# Changing a nanobody at the surface of a nucleotidyltransferase domain protein

The starting design is a nanobody (VHH) modelled against a nucleotidyltransferase domain-containing protein from a Planctomycetota bacterium. Every structure and outcome here is a computer prediction, not a measurement.

Target: MVSLDRLPDLLHRELASAFPNRRLLGAWLYGSHATGRARADSDVDVAILFDGPLDPVTLFDTGCRLAAELGVPVDLVDLRRAGGLLRVEATQRGRALVPPTVEADYFITHAVADHAAFAGNRRAATAAMQEKFSAR

Starting nanobody: QVQLVESGGGLVQAGGSLRLSCAASGYTVSNYPNGWYRQAPGKERELVAGIKRRDGTTYYADSVKGRFTISRDNAKNTVYLQMNSLKPEDTAVYYCAAYIVGGNPRKYWGQGTQVTVSS

A model of the two together, with the target as the first chain:
């Protein structure tokens, strides 16, 4: 098994080099490596939050550089471009890789609230459909 | 032995289209990230399109977004770059790359294929 003890320091260095004009607000290890269910070929999944959206090609290349340094596949995701489910999964079920910032806490609070509203709307829509068919 | 062989380059008029192919051997294309780079004379090699392993999420440089499409065919173990609305600025040698990890992690390159877009 590959040790991820170096990940926070490597991530910080590579992200600072790749995005020198952006400020890192948060980073989370998520997926199988965060839950202890990683296989030998599992990606190291890392969610990234900066003070603005990131250039996707630069982020992709940064992930590839980290993979070479760690010796395992790495997948970096920009949370500002991610959907609500991934935002919640990474921040609620993942492990923080950097000290929490106030801005990250604010982002997380809104992501959780938005997801809860979406899930509630879907449950309400499903219930309304079931009630409609039952009344017939 | 990892090998990447590009094909499909050539001379095309501005506004035209080409599809580049990268036939891979020695690894499975869906198991590692793949990218297309280009290098114009006197310029540094630049990544223009990337595709993640497994889920196939794609990324594009701003200069080609909306015009180029990276894809892969797992059955043929081949990565493609569909290039539409070509401009003279797209003239370059195009390289397929794979980022293979495990054992001795490294980036593998093809030999390149020339694309020339005439005005």
């Amino acid at each position: 098994m590959v040790s991820l003890d170096r990940l926070p320091d490597l991530l910080h260095r590579e992200l600072a080099s790749a995005f020198p004009n952006r400020r890192l607000l948060g980073a989370w290890l998520y997926g199988s490596h965060a839950t202890g269910r990683a296989r030998a070929d599992s990606d190291v999944d890392v969610a990234i939050l900066f003070d603005g959206p990131l250039d996707p090609v630069t982020l992709f290349d940064t992930g590839c550089r980290l993979a070479a340094e760690l010796g395992v596949p790495v997948d970096l995701v920009d949370l500002r471009r991610a959907g609500g489910l991934l935002r919640v999964e990474a921040t609620q079920r993942g492990r923080a890789l950097v000290p929490p910032t106030v801005e990250a806490d604010y982002f997380i609070t809104h992501a959780v609230a938005d997801h809860a509203a979406f899930a509630g709307n879907r449950r309400a829509a499903t219930a309304a459909m079931q009630e409609k068919f039952s009344a017939r | 032995q990892v090998q990447l062989v590009e094909s499909g380059g050539g001379l095309v008029q501005a506004g035209g289209s080409l599809r580049l192919s990268c036939a891979a051997s020695g690894y499975t294309v869906s198991n590692y990230p793949n990218g297309w780079y280009r290098q114009a004379p006197g310029k540094e090699r630049e990544l223009v399109a990337g595709i993640k392993r497994r889920d196939g999420t794609t990324y594009y440089a701003d200069s080609v977004k909306g015009r180029f499409t990276i894809s892969r065919d797992n059955a043929k173990n081949t990565v493609y770059l569909q290039m539409n609305s070509l401009k003279p600025e797209d003239t370059a040698v195009y390289y397929c790359a794979a980022y293979i990890v495990g054992g001795n992690p490294r980036k593998y390159w093809g030999q390149g294929t020339q694309v020339t877009v005439s005005s």

Numbering is sequential along each chain, not by an antibody scheme. The nanobody's CDR1, CDR3 and framework lie along the target helix carrying Phe60, Asp61 and Cys64, with framework Tyr37 hydrogen-bonded to Asp61. Basic CDR2 residues reach target Asp41, Asp43 and Asp75. Each variant is made from, and compared with, the best design so far, called the incumbent.

## P33I + K52N + V101A

CDR1's Pro33 rests on target Phe60 and Cys64, CDR2's Lys52 meets target Phe60 and Asp75, and CDR3's Val101 covers target Ala67 and Gly71 to Pro73. What happens when all three change?

Result: The variant scores below the incumbent, with no reliable pose. Removing lysine's salt bridge and trimming valine could both contribute.

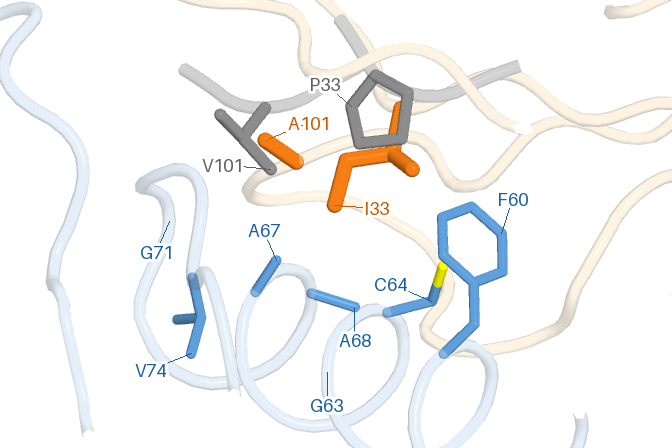
V101A and P33I near target Phe60, Cys64, Ala67 and Gly71, with old side chains gray, new ones orange and target residues blue. These views use one predicted model apiece and draw its polar contacts as dashes; the description keeps to bonds found in a majority of the models.

## K52R + R53H + Y59E

In CDR2, Lys52 pairs with target Asp75, Arg53 with target Asp43, and Tyr59 lies on target Pro56, Val57 and Phe60. How does rearranging the charges fare?

Result: It is a predicted loss, and the placement is uncertain. Histidine is mostly neutral, and glutamate probably suits the nonpolar patch poorly.

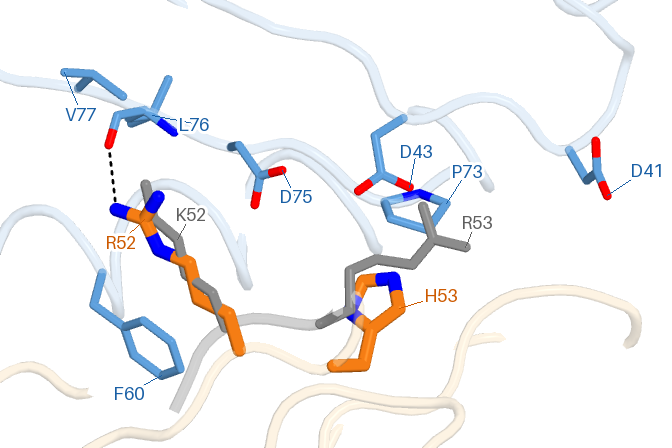
K52R and R53H near target Asp41, Asp43 and Asp75.

## P33V + V101W

Pro33 touches target Phe60 and Cys64, while Val101 sits against target Ala67 and the following loop. What do valine and tryptophan do here?

Result: They come out behind in the prediction, without a dependable pose. Tryptophan may be too large for this spot.

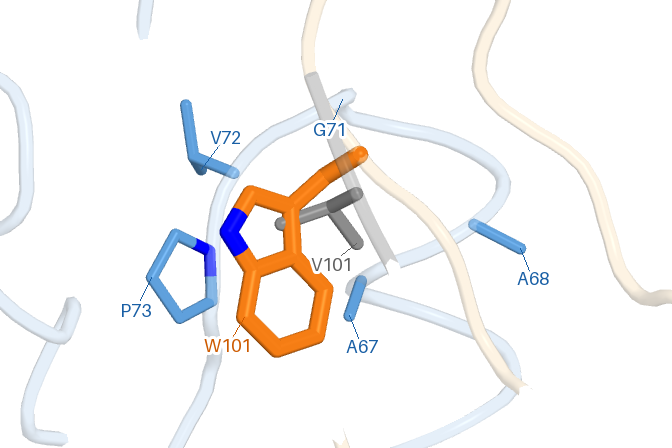
V101W beside target Ala67, Gly71, Val72 and Pro73.

## G50I + Y59F

CDR2's Gly50 grazes target Phe60, and Tyr59 covers target Pro56, Val57 and Phe60. How does a more hydrophobic pair compare?

Result: The pair is computed to be unfavorable, and no clear pose emerges. Isoleucine may crowd target Phe60, or tyrosine's hydroxyl may matter.

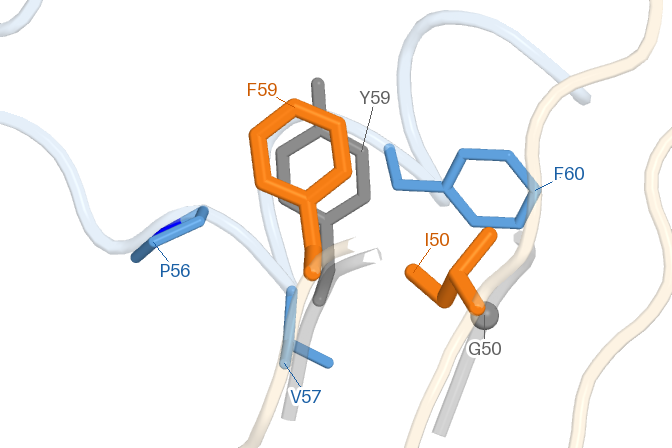
Y59F and G50I by target Pro56, Val57 and Phe60.

## G102N + P105Y

In CDR3, Gly102 brushes target Gly71 and Pro105 leans on target Ala68. What follows from enlarging both?

Result: The variant scores below the incumbent and cannot be placed reliably. Glycine and proline have unusual backbone preferences, so the loop may change shape.

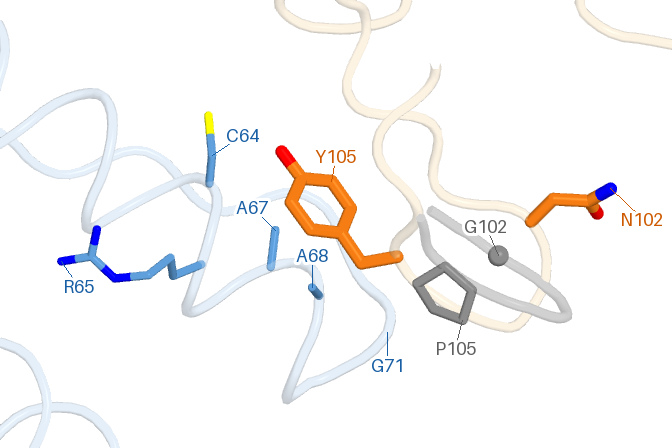
P105Y and G102N, overlaid on the earlier pose, near target Ala68 and Gly71.

## P33N + Y99S

Pro33 touches target Phe60 and Cys64, and CDR3's Tyr99 also meets Cys64. How do small polar replacements fare?

Result: They bring a predicted gain, and the variant becomes the incumbent. Both keep the old contacts, while binder Tyr37 now packs against target Asp61 and binder Arg54 forms a salt bridge with target Asp43. Less bulk at 99 may let the surfaces settle together.

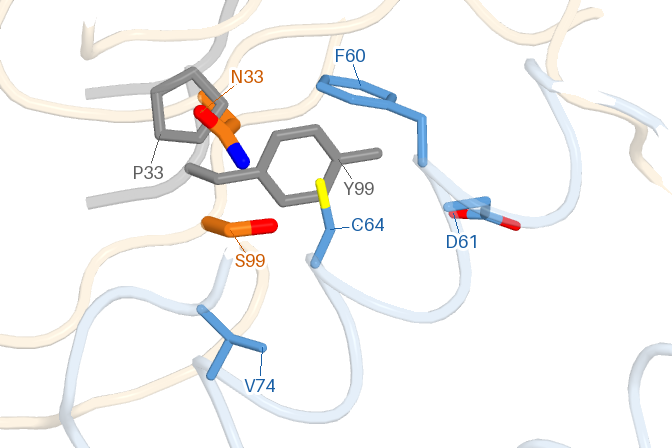
P33N and Y99S around target Phe60, Asp61 and Cys64.

## R53I + Y59L + V101A

Arg53 bonds to target Asp43 and the Asp41 backbone, Tyr59 covers the target's Pro56 patch, and Val101 meets its Gly71 loop. What do these aliphatic replacements do?

Result: The predicted loss is large, with no trustworthy pose. Isoleucine cannot make arginine's side-chain bonds, and the other changes probably reduce packing.

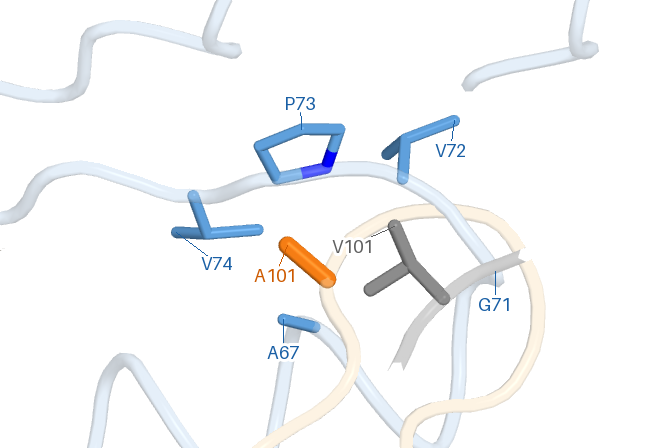
V101A, overlaid on the earlier pose, by target Ala67, Gly71 and Pro73.

## S99I + R106G + K107R

In CDR3, Ser99 touches target Cys64, Arg106 skims target Ala68, and Lys107 pairs with target Asp61. How does this combination compare?

Result: It comes out far ahead in the prediction and is carried forward. Ile99 stays on Cys64, Gly106 still skims Ala68, and Arg107 keeps the salt bridge despite nearby target Arg65. Binder Gly102 gains a backbone hydrogen bond with target Gly71, and binder Lys52 packs on target Phe60. Isoleucine plausibly suits the nonpolar cysteine, while glycine may let the loop adjust.

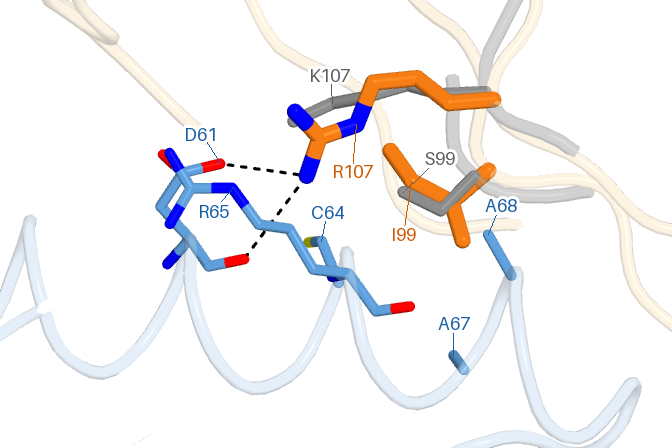
K107R and S99I along target Asp61, Cys64 and Arg65.

## N33W + G102E + R107G

Asn33 meets target Phe60 and Cys64, Gly102 bonds to target Gly71, and Arg107 pairs with target Asp61. What happens on replacing them?

Result: The variant scores far below the incumbent, its placement unresolved. Glycine forfeits the salt bridge, and tryptophan may crowd the helix.

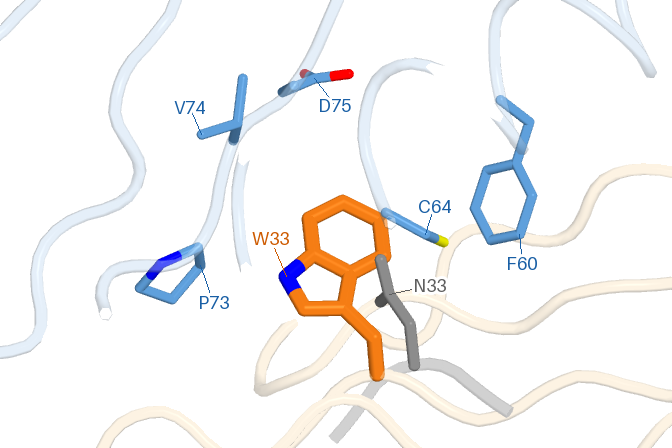
N33W near target Phe60, Cys64 and Pro73.

## V101R + G102Q + R107L

Val101 and Gly102 lie along the target's Gly71 loop, and Arg107 reaches target Asp61. How does moving the positive charge to 101 fare?

Result: The set is computed to be strongly unfavorable, with no firm pose. Arginine probably fits valine's nonpolar site badly, and leucine offers Asp61 no charge.

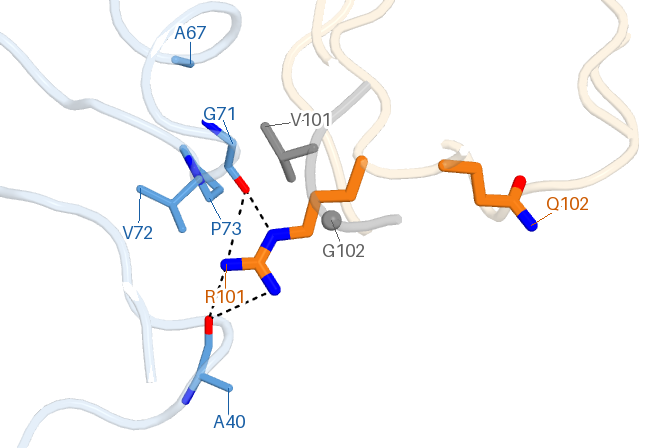
V101R and G102Q beside target Ala67, Gly71 and Pro73.

## I51S + P105I

CDR2's Ile51 only grazes target Phe60, and Pro105 now rests on target Gly71. What do serine and isoleucine bring?

Result: A large predicted loss follows. Both contacts persist, but binder Gly102 loses its backbone bond to Gly71. Proline may have shaped that loop, and Ile51 may support the nanobody's own core.

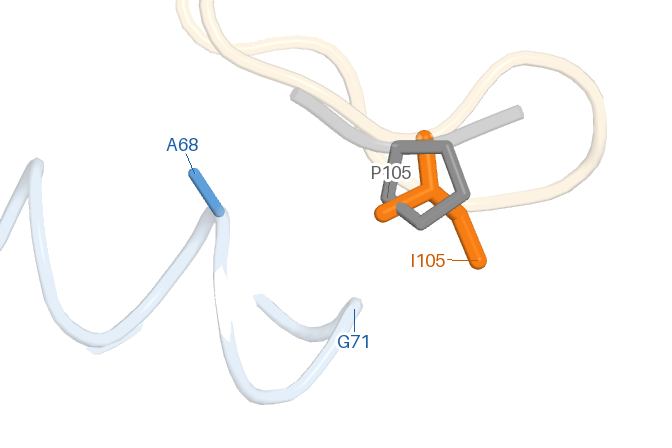
P105I next to target Ala68 and Gly71.

## S30E + V101T + G102R

CDR1's Ser30 has no lasting target contact, Val101 covers target Ala67 and Gly71 to Pro73, and Gly102 bonds to that loop's backbone. How do these polar changes compare?

Result: The variant scores above the incumbent and replaces it. Thr101, shaped like valine, keeps the same contacts, and Glu30 stays clear of the target. Arg102 loses the backbone bond and just reaches target Asp41. Charge attraction may help, but the contacts do not clearly explain the gain.

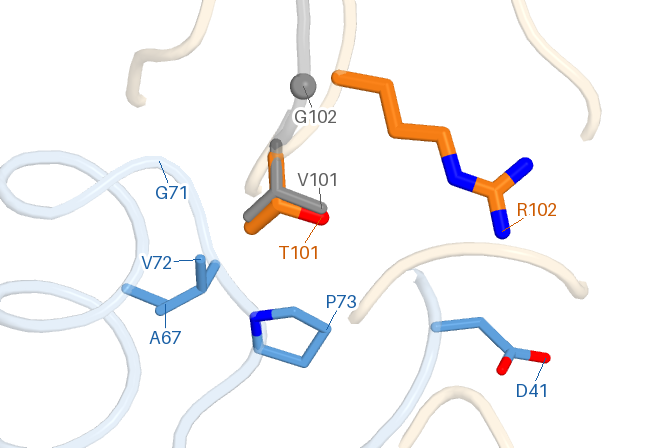
V101T and G102R near target Asp41, Ala67 and Gly71.

## Y59M + G106F

Tyr59 lies on target Pro56, Val57 and Phe60, and Gly106 skims target Ala68. What is the effect of moving the aromatic ring to 106?

Result: The variant falls far behind in the prediction. Met59 touches the same residues, Phe106 finds no steady partner, and binder Thr101 loses target Gly71. Flexible methionine may pack less well, or phenylalanine may shift CDR3.

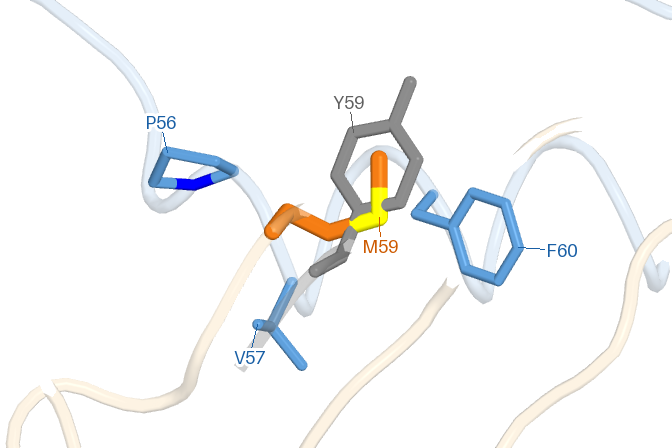
Y59M over target Pro56, Val57 and Phe60.

## N33P + I99Y + R102T

Asn33 and Ile99 share target Cys64, and Arg102 brushes target Asp41. What if 33 and 99 revert while 102 becomes threonine?

Result: The predicted loss is large. Pro33 and Tyr99 still meet Cys64, Thr102 has no steady contact, and new bonds link Tyr99 to target Asp61 and binder Arg54 to target Asp41. However, binder Tyr37 stops packing on Asp61 and Thr101 leaves target Pro73, suggesting a poorer fit.

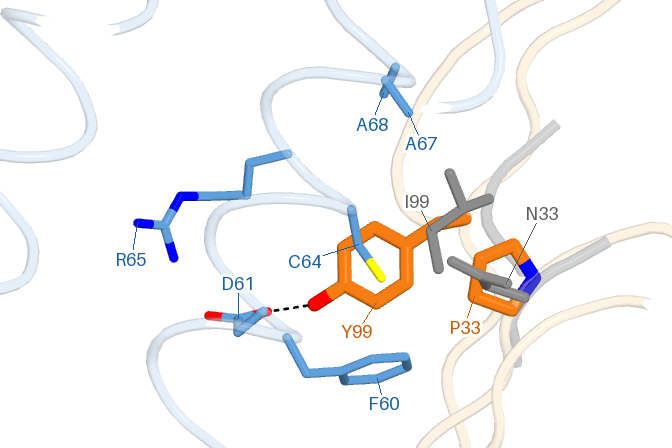
I99Y and N33P around target Phe60, Asp61 and Cys64.

## Y59L + I99K + R107K

Tyr59 covers the target's Pro56 patch, Ile99 meets target Cys64, and Arg107 pairs with target Asp61. How do leucine and two lysines fare?

Result: They score far below the incumbent, without a credible pose. Lys99 may bury a charge, and leucine lacks tyrosine's broad face.

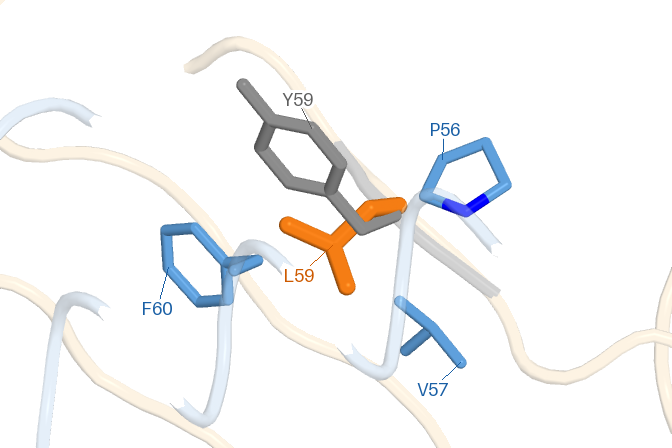
Y59L, overlaid on the earlier pose, at target Pro56, Val57 and Phe60.

## E30S + I99Y + G106R

Glu30 is clear of the target, Ile99 touches target Cys64, and Gly106 grazes target Ala68. What does restoring the starting residues do?

Result: It is computed to be strongly unfavorable. These positions keep much the same contacts, but binder Thr101 loses target Pro73. The bulkier residues may displace CDR3.

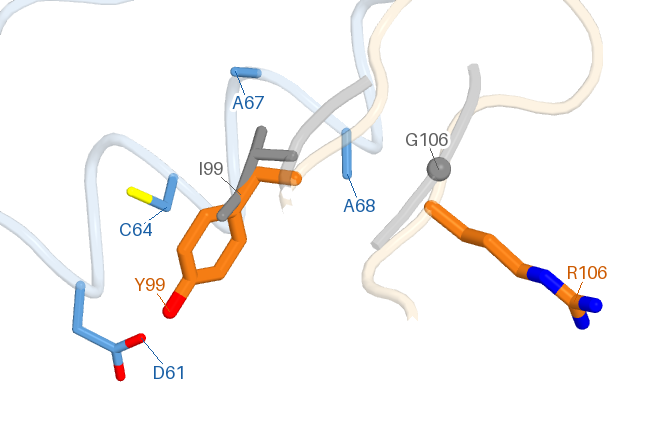
I99Y and G106R along target Asp61, Cys64 and Ala68.

## I99Y + R102T

Ile99 rests on target Cys64, and Arg102 just reaches target Asp41. How do these changes fare with Asn33 retained?

Result: They come out behind in the prediction. Tyr99 keeps Cys64 and hydrogen-bonds to target Asp61, perhaps competing with binder Arg107, whose salt bridge disappears. Thr102 has no steady partner, and binder Lys52 leaves target Phe60. The loss is smaller than with N33P included, which suggests that asparagine helps at 33.

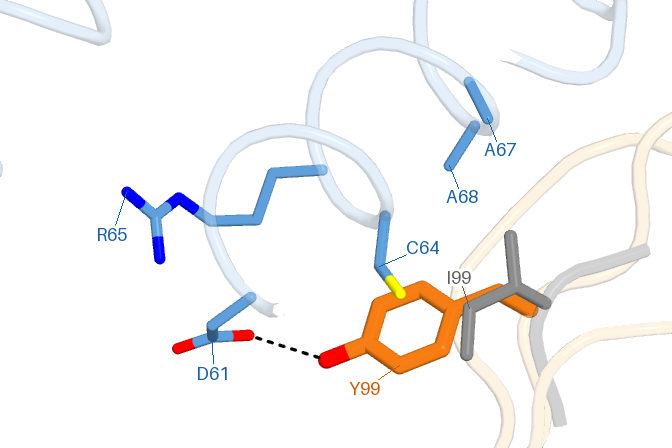
I99Y near target Asp61, Cys64 and Arg65.

## I99G + T101V

Ile99 meets target Cys64, and Thr101 covers target Ala67 and Gly71 to Pro73. What happens with glycine and the original valine?

Result: The variant scores far below the incumbent. Neither position holds steady contact, and binder Arg53 and Pro105 lose packing. Binder Ile100 instead meets target Ala67, and Arg102 reaches target Ala40 and Asp41. Since valine fits in earlier designs, glycine probably lets CDR3 rearrange.

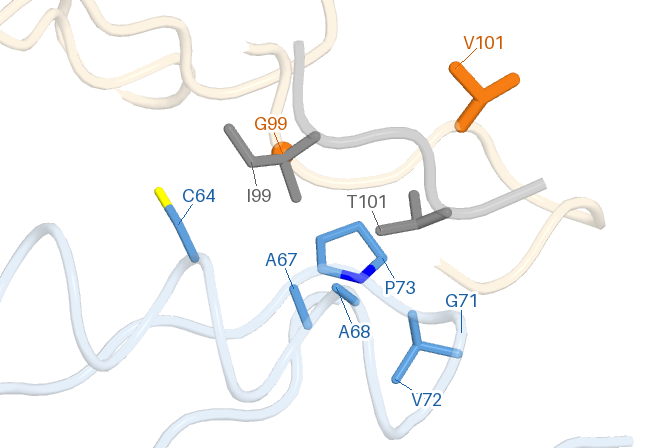
T101V and I99G by target Cys64, Ala67 and Pro73.

## What this target wants from a binder

The best design carries S30E + P33N + Y99I + V101T + G102R + R106G + K107R. It scores far above the start, with a confidently predicted interface.

Final nanobody: QVQLVESGGGLVQAGGSLRLSCAASGYTVENYNNGWYRQAPGKERELVAGIKRRDGTTYYADSVKGRFTISRDNAKNTVYLQMNSLKPEDTAVYYCAAIITRGNPGRYWGQGTQVTVSS

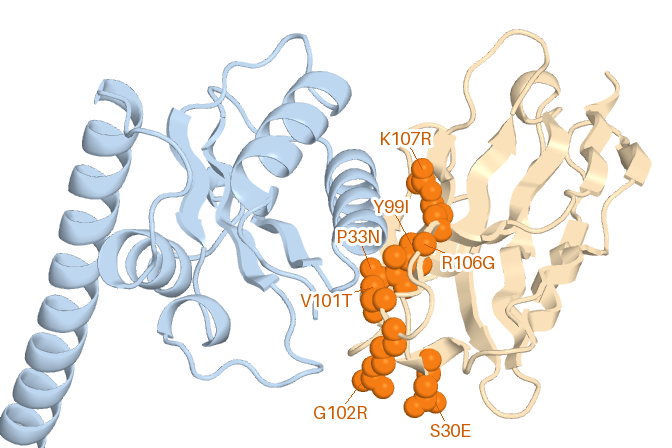
The final complex, with the target pale blue, the binder pale orange and changed side chains as orange spheres.

The predictions favor compact side chains along the target helix and the loop after it: Asn33 at target Phe60 and Cys64, Ile99 on Cys64, and Thr101 or valine across target Ala67 to Pro73. They favor keeping Tyr59, which joins framework Leu47 on the nonpolar patch around target Val57 and Phe60, and Pro105 with Gly106 in CDR3.

Around this core, they favor positive charge facing the target's aspartates: Lys52 for Asp75, Arg53 and Arg54 for Asp43, and Arg107 for Asp61, which also hydrogen-bonds to binder Tyr37.

Variants that remove these charges, replace Tyr59, put tryptophan at 33, or move away from valine's size at 101 all come out behind, as do those swapping Ile99 for tyrosine, lysine or glycine. Because every variant combines changes, these preferences are inferences, and an added hydrogen bond alone does not ensure a predicted gain.